Student: The target is a bacterial DUF2383 domain-containing protein: MNQEAVTILNDLVETLKDGEKGFSVAAEDTKDATLKTLFSTYSQERAACARELQSLVTSLGGAPEQGGSVAGAAHRGWINLKAAVTGRDDAAILSECERGEDYAKSDYKKALDKTLPQEIRMVVERQYSAILKSHDRVKALRDQRKAASN

The starting design is a 68-residue minibinder: SEETFEEYIERLIKAYEKAKDPEELYDALIAILREAKKYLSKEDLEELAVVILMLLKIYIKREKEARQ

How does it sit?

Tutor: Nothing here comes from an assay; the structures and all effects on binding are a model's predictions. The binder lays its second and third helices against a mostly helical site. On helix 2, Glu23, Asp27 and Lys37 form salt bridges, while Tyr26, Ile30, Leu33 and Arg34 supply packing. Helix 3 runs along the target's Val70, Gly77, Trp78 and Leu81. Each step makes swaps in the template, meaning the best design so far.

Student: The binder's Lys37 pairs with target Glu14. Does p.Lys37Tyr leave binding intact?

Tutor: No, it is predicted to impair binding severely. The variant has no reliable placement on the target. Tyrosine cannot replace the positive charge, so losing the salt bridge is a likely cause.

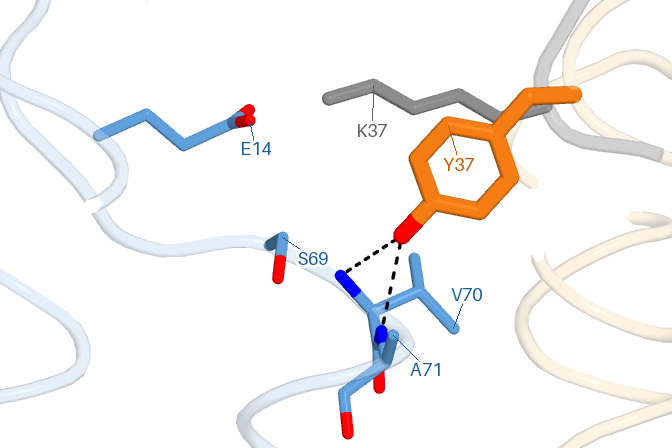
The p.Lys37Tyr swap near target Glu14, Val70 and Ala71, with the old side chain gray, the new one orange and target residues blue. Only one of the repeated predictions is pictured each time, with dashes for its possible hydrogen bonds; the discussion ignores those that don't recur across predictions.

Student: Lys57, on binder helix 3, rests against target Leu81. What happens to binding if we go with p.Lys57Leu?

Tutor: Predicted binding gets weaker. Leucine still meets Leu81, so the contacts don't explain the loss.

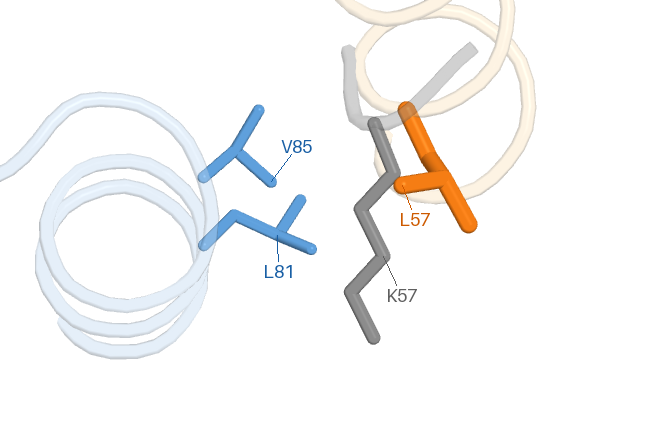
The p.Lys57Leu swap beside target Leu81 and Val85.

Student: The binder's Arg34 lies against target Tyr103, and its Glu46 against target Val70. How would you categorise p.Arg34Tyr + p.Glu46Gln?

Tutor: Affinity-reducing, in the model. Tyr34 meets target Ala71 instead, Gln46 only grazes Val70, and binder Ile60 loses contact with target Trp78. Packing seems to loosen in several places, though this step cannot divide the blame.

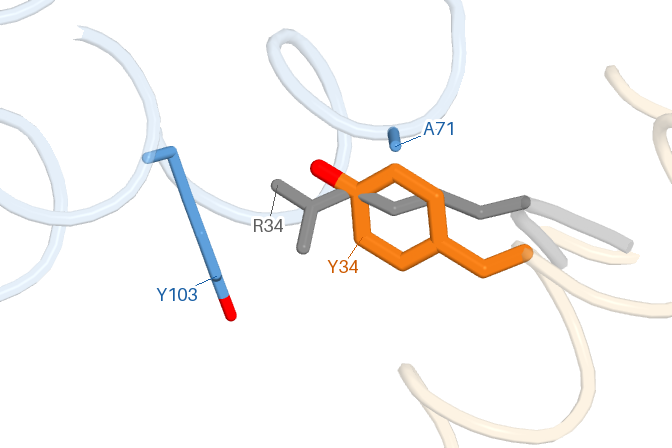
The p.Arg34Tyr swap beside target Ala71 and Tyr103.

Student: On binder helix 3, Leu53 covers target Gly77, and Ile60 touches target Trp78 and Leu81. Does p.Leu53Pro + p.Ile60Val leave binding intact?

Tutor: No, computed binding is far weaker, and no convincing complex emerges. Proline lacks the backbone hydrogen-bond donor a helix needs, making it the natural suspect, but both swaps arrive together.

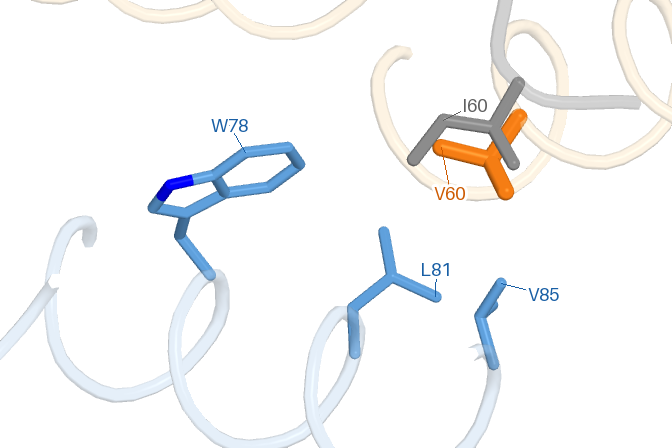
The p.Ile60Val swap among target Trp78, Leu81 and Val85.

Student: Binder Lys37 bridges to target Glu14, and binder Leu56 leans on target Trp78. What happens with p.Lys37Glu + p.Leu56Ser?

Tutor: Binding is expected to weaken, and the binder's position becomes uncertain. Glutamate could repel Glu14, while small, polar serine offers the tryptophan ring little surface. Either or both may matter.

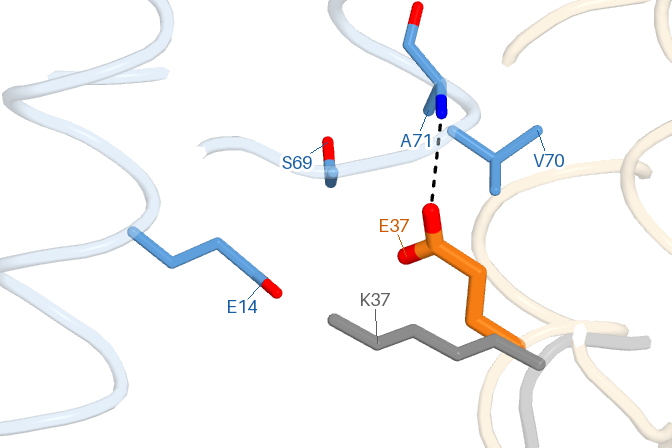
The p.Lys37Glu swap near target Glu14, Ser69, Val70 and Ala71.

Student: Categorise p.Leu53Val, which replaces the binder's leucine over target Gly77.

Tutor: Affinity-reducing, by prediction. Val53 leaves Gly77 and merely brushes target Ala74. Glycine has no side chain, so its partner must supply the reach, and valine is probably too short.

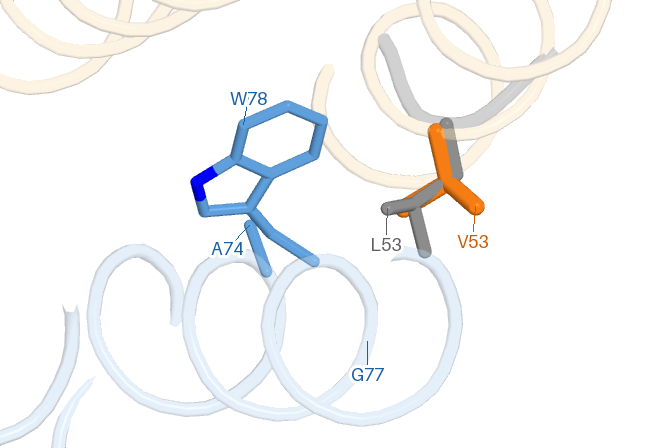
The p.Leu53Val swap beside target Ala74, Gly77 and Trp78.

Student: Tyr16, on binder helix 1, has no lasting contact with the target. Does p.Tyr16Ile leave binding intact?

Tutor: No, modelled binding falls sharply, with no dependable docking arrangement. Interface contacts don't account for this. The tyrosine may help hold the binder's own helices in position.

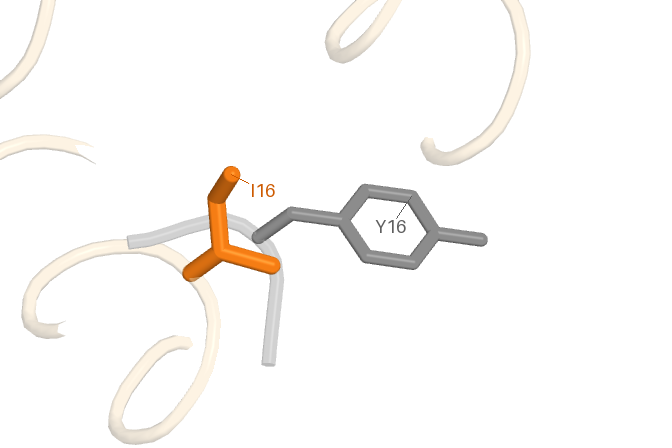
The p.Tyr16Ile swap, with no target residue close enough to draw.

Student: What happens if we go with p.Leu56Ala, where the binder's leucine meets target Trp78?

Tutor: Predicted binding gets weaker. Alanine still touches Trp78, but a lone methyl group presumably buries less of that broad ring.

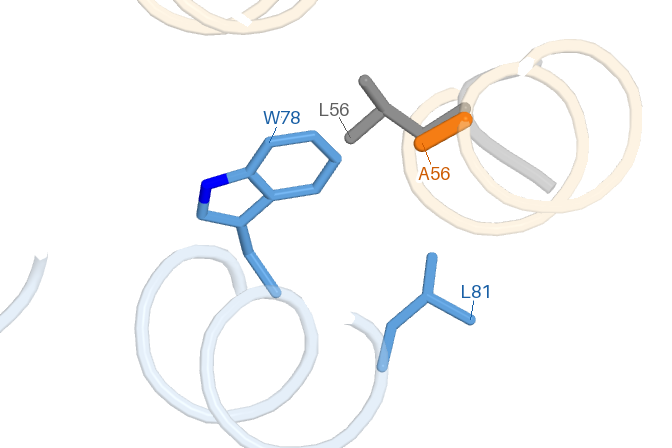
The p.Leu56Ala swap beside target Trp78 and Leu81.

Student: Back to binder Arg34, against target Tyr103. Categorise p.Arg34Tyr on its own.

Tutor: Affinity-reducing, as computed. The new ring again meets target Ala71 rather than Tyr103. This swap is therefore costly even with binder Glu46 retained, perhaps because a rigid ring fits less well than the long, charged arginine.

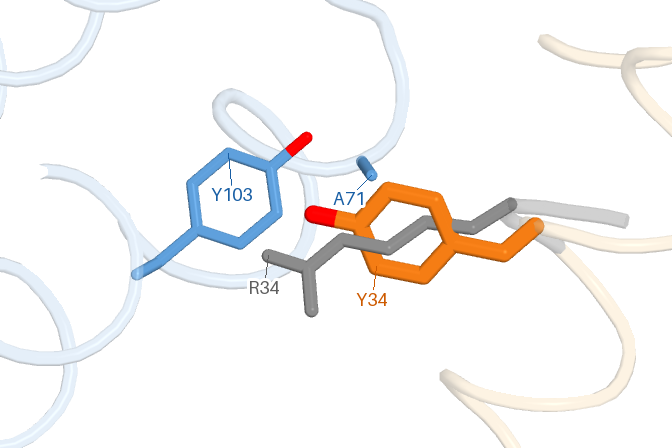
The p.Arg34Tyr swap with target Ala71 and Tyr103.

Student: Binder Ile60 sits on target Trp78 and Leu81. Does p.Ile60Val alone leave binding intact?

Tutor: Yes, and it improves predicted binding, so Val60 enters the template. It keeps Trp78 and touches target Val85 in place of Leu81, suggesting that the smaller branched side chain settles better here. It also strengthens the case against proline in the earlier pair.

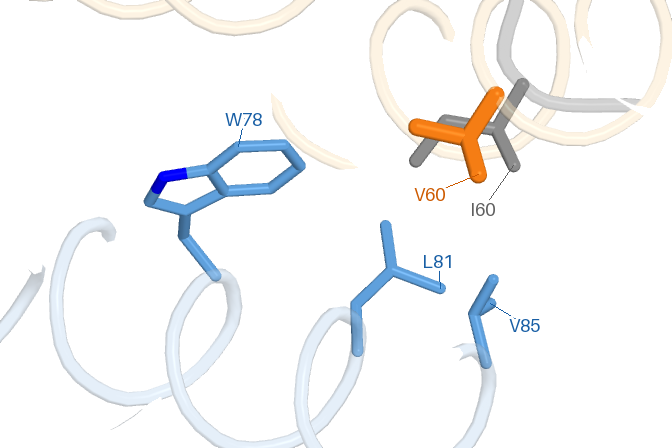
The p.Ile60Val swap with target Trp78, Leu81 and Val85.

Student: Binder Glu23 forms salt bridges with target Lys82 and Arg99, close to the target's like-charged Glu96. Binder Leu45 touches target Val70. What happens with p.Glu23Ser + p.Leu45Phe?

Tutor: Binding gets much weaker in the model, which cannot place the binder with confidence. Serine gives up the charge and phenylalanine may crowd Val70, but this step doesn't separate those effects.

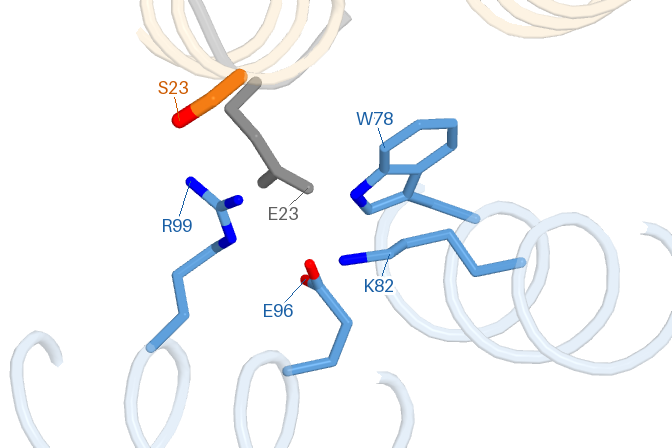
The p.Glu23Ser swap, with the variant laid onto the earlier design's pose, near target Trp78, Lys82, Glu96 and Arg99.

Student: Tyr59, on binder helix 3, makes no consistent target contact. Categorise p.Tyr59His.

Tutor: Affinity-reducing, according to the prediction. Histidine makes no consistent contact either, so the interface offers no explanation.

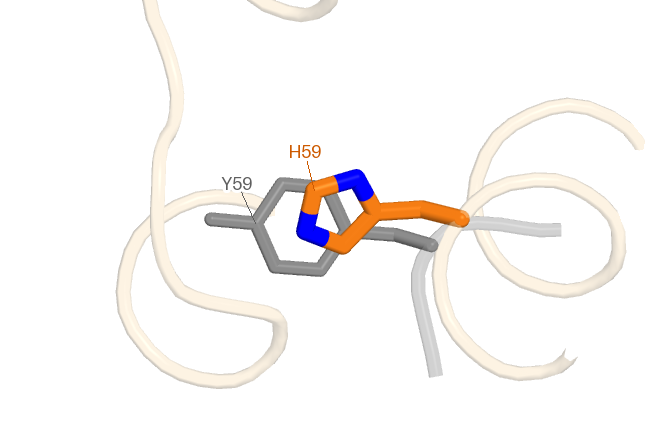
The p.Tyr59His swap, with no target residue near enough to show.

Student: Lys18, on binder helix 1, also lacks a regular partner on the target. Does p.Lys18Glu leave binding intact?

Tutor: Yes, predicted binding is essentially untouched, and the template keeps Lys18. Glutamate doesn't engage the target either, which may be why the charge reversal is tolerated.

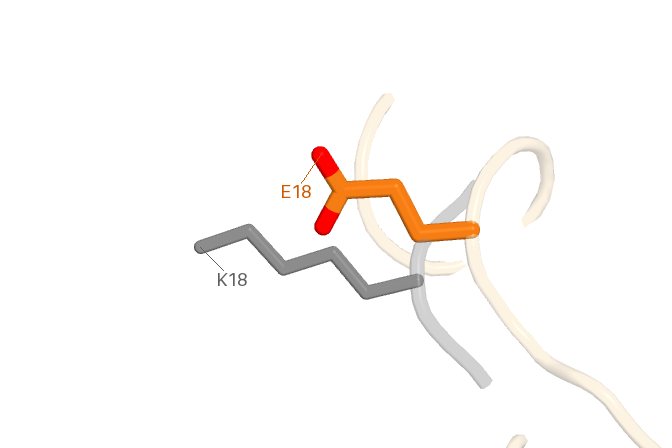
The p.Lys18Glu swap, with no target residue in drawing range.

Student: On the same helix, Ile9 has no stable target contact. What happens if we go with p.Ile9Lys?

Tutor: Computed binding improves, and Lys9 joins Val60 in the template. The lysine finds no stable partner on the target, so contacts don't explain the gain. It might suit the binder's own helix or surface better.

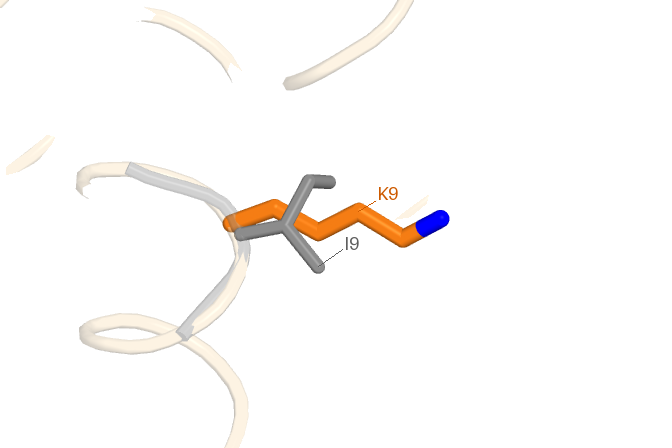
The p.Ile9Lys swap, with no target residue close enough to appear.

Student: Categorise p.Glu23Ser alone, replacing the binder's partner for target Lys82 and Arg99.

Tutor: Affinity-reducing, in the model. Serine hydrogen-bonds to Arg99, probably a poor substitute for the salt bridges. The loss is milder than when p.Leu45Phe accompanies it, hinting that phenylalanine adds harm, although the templates differ.

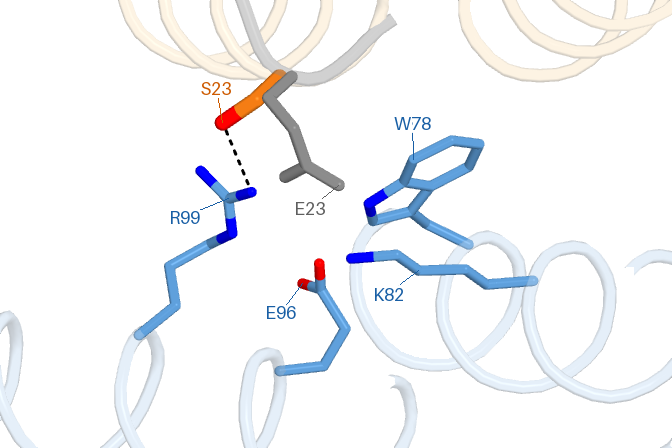
The p.Glu23Ser swap near target Trp78, Lys82, Glu96 and Arg99.

Student: Leu33, on binder helix 2, nestles against target Val70 and Ala71. Does p.Leu33Trp leave binding intact?

Tutor: No, it is expected to impair binding greatly, and no trustworthy pose remains. Leucine already reaches these small residues, so there is probably no room for tryptophan.

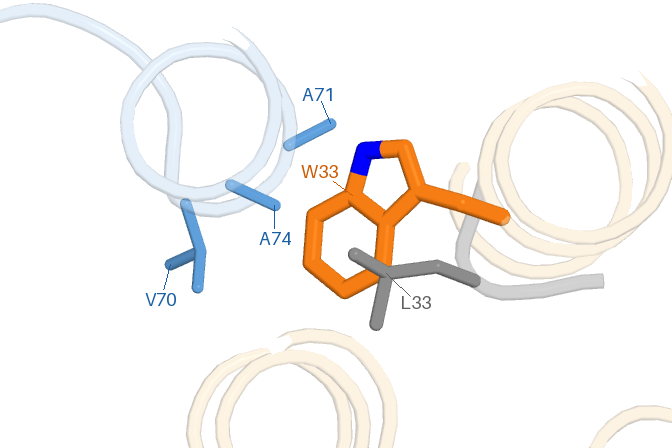
The p.Leu33Trp swap beside target Val70, Ala71 and Ala74.

Student: What happens with p.Glu23Ile, again at the binder glutamate that pairs with target Lys82 and Arg99?

Tutor: Predicted binding gets far weaker, leaving the binder without a clear placement. Isoleucine's side chain offers neither a charge nor serine's hydrogen bond, which likely makes it a bad match for this charged patch.

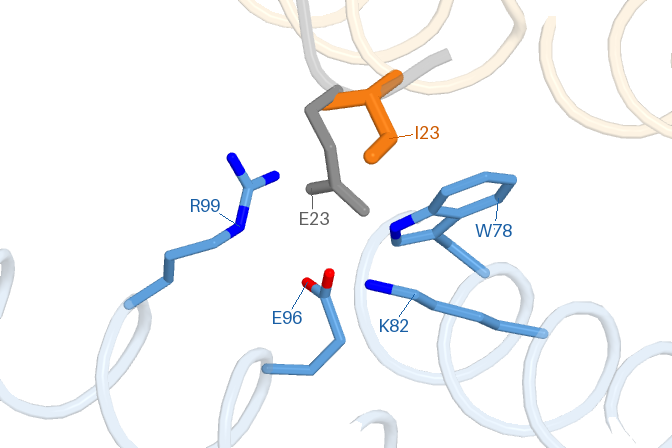
The p.Glu23Ile swap near target Trp78, Lys82, Glu96 and Arg99.

Student: The template still has Glu23 bridging to target Lys82 and Arg99, and Leu45 on target Val70. Categorise p.Glu23Asp + p.Leu45Gln.

Tutor: Affinity-enhancing, by prediction, and both swaps enter the template. Asp23 keeps the salt bridges and remains near target Glu96, while Gln45 still meets Val70. Binder Ile30 also regains a contact with target Ala71 seen in the starting design. A shorter acid may let helix 2 settle closer, and glutamine may suit a partly exposed spot, but neither swap can be credited alone.

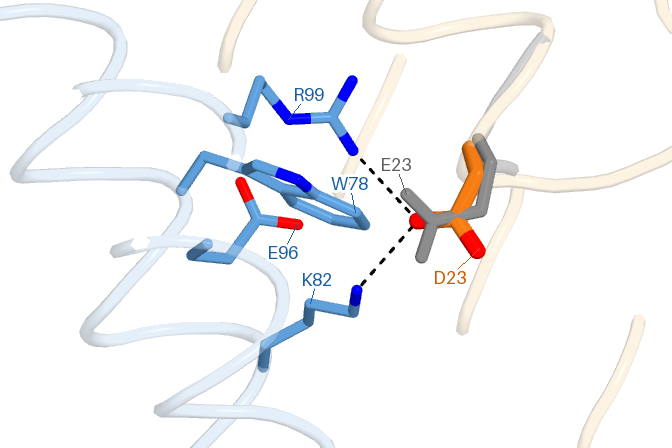
The p.Glu23Asp swap near target Trp78, Lys82, Glu96 and Arg99.

Student: Binder Arg34 still lies along target Tyr103. Does p.Arg34Met leave binding intact?

Tutor: No, it impairs modelled binding. Methionine keeps the Tyr103 contact, but binder Ile30 loses target Ala71. Since tyrosine also falls short here, arginine's charged, flat tip may offer something that packing alone does not.

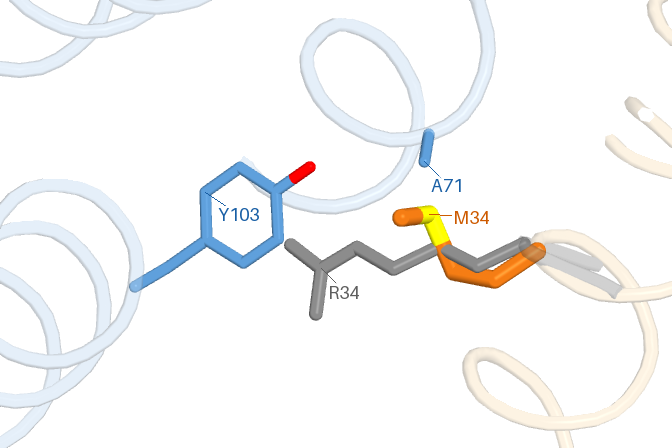
The p.Arg34Met swap beside target Ala71 and Tyr103.

Student: Which design comes out best overall?

Tutor: The one carrying p.Ile9Lys + p.Glu23Asp + p.Leu45Gln + p.Ile60Val: SEETFEEYKERLIKAYEKAKDPDELYDALIAILREAKKYLSKEDQEELAVVILMLLKIYVKREKEARQ

It is predicted to bind far better than the starting design, with a confidently modelled interface.

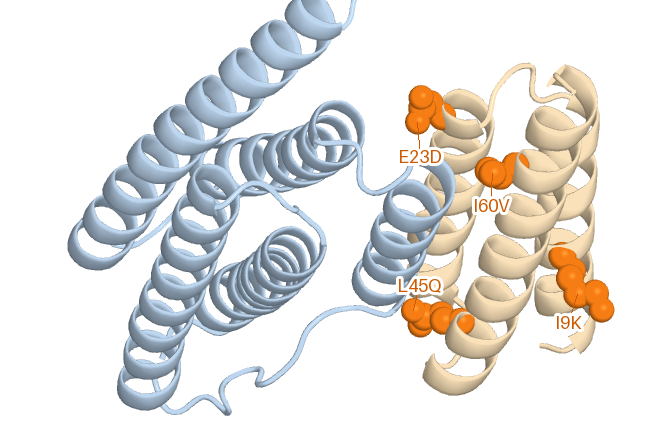
The whole final complex, with the target pale blue, the binder pale orange and side chains that differ from the start as orange spheres.

Student: So what does this target want from a binder?

Tutor: The predictions favor a nonpolar middle flanked by matched charges. On binder helix 2, that means an acid at 23 for target Lys82 and Arg99, and lysine at 37 for target Glu14. Arginine is the preferred side chain at 34, against target Tyr103, and leucine suits 33, over target Val70 and Ala71.

In the best design, binder Pro22 and Tyr26 also meet target Trp78, Asp27 pairs with target Arg99, and Ile30 covers target Ala71, though no swap tests these positions.

On binder helix 3, the predictions favor carefully sized side chains: leucine at 53 to reach target Gly77, leucine at 56 on target Trp78, and valine at 60 against target Trp78 and Val85. Lysine does better than leucine at 57, beside target Leu81. The binder's Lys42, Gln45 and Glu46 surround target Val70, with glutamine supported only in company with Asp23. Away from the interface, the model prefers lysine at 9 and the tyrosines at 16 and 59.

The predictions argue against removing the charges at 23 and 37, putting aromatic rings at 33, 34 or 37, shortening the leucines at 53 and 56, and, most likely, placing proline within helix 3.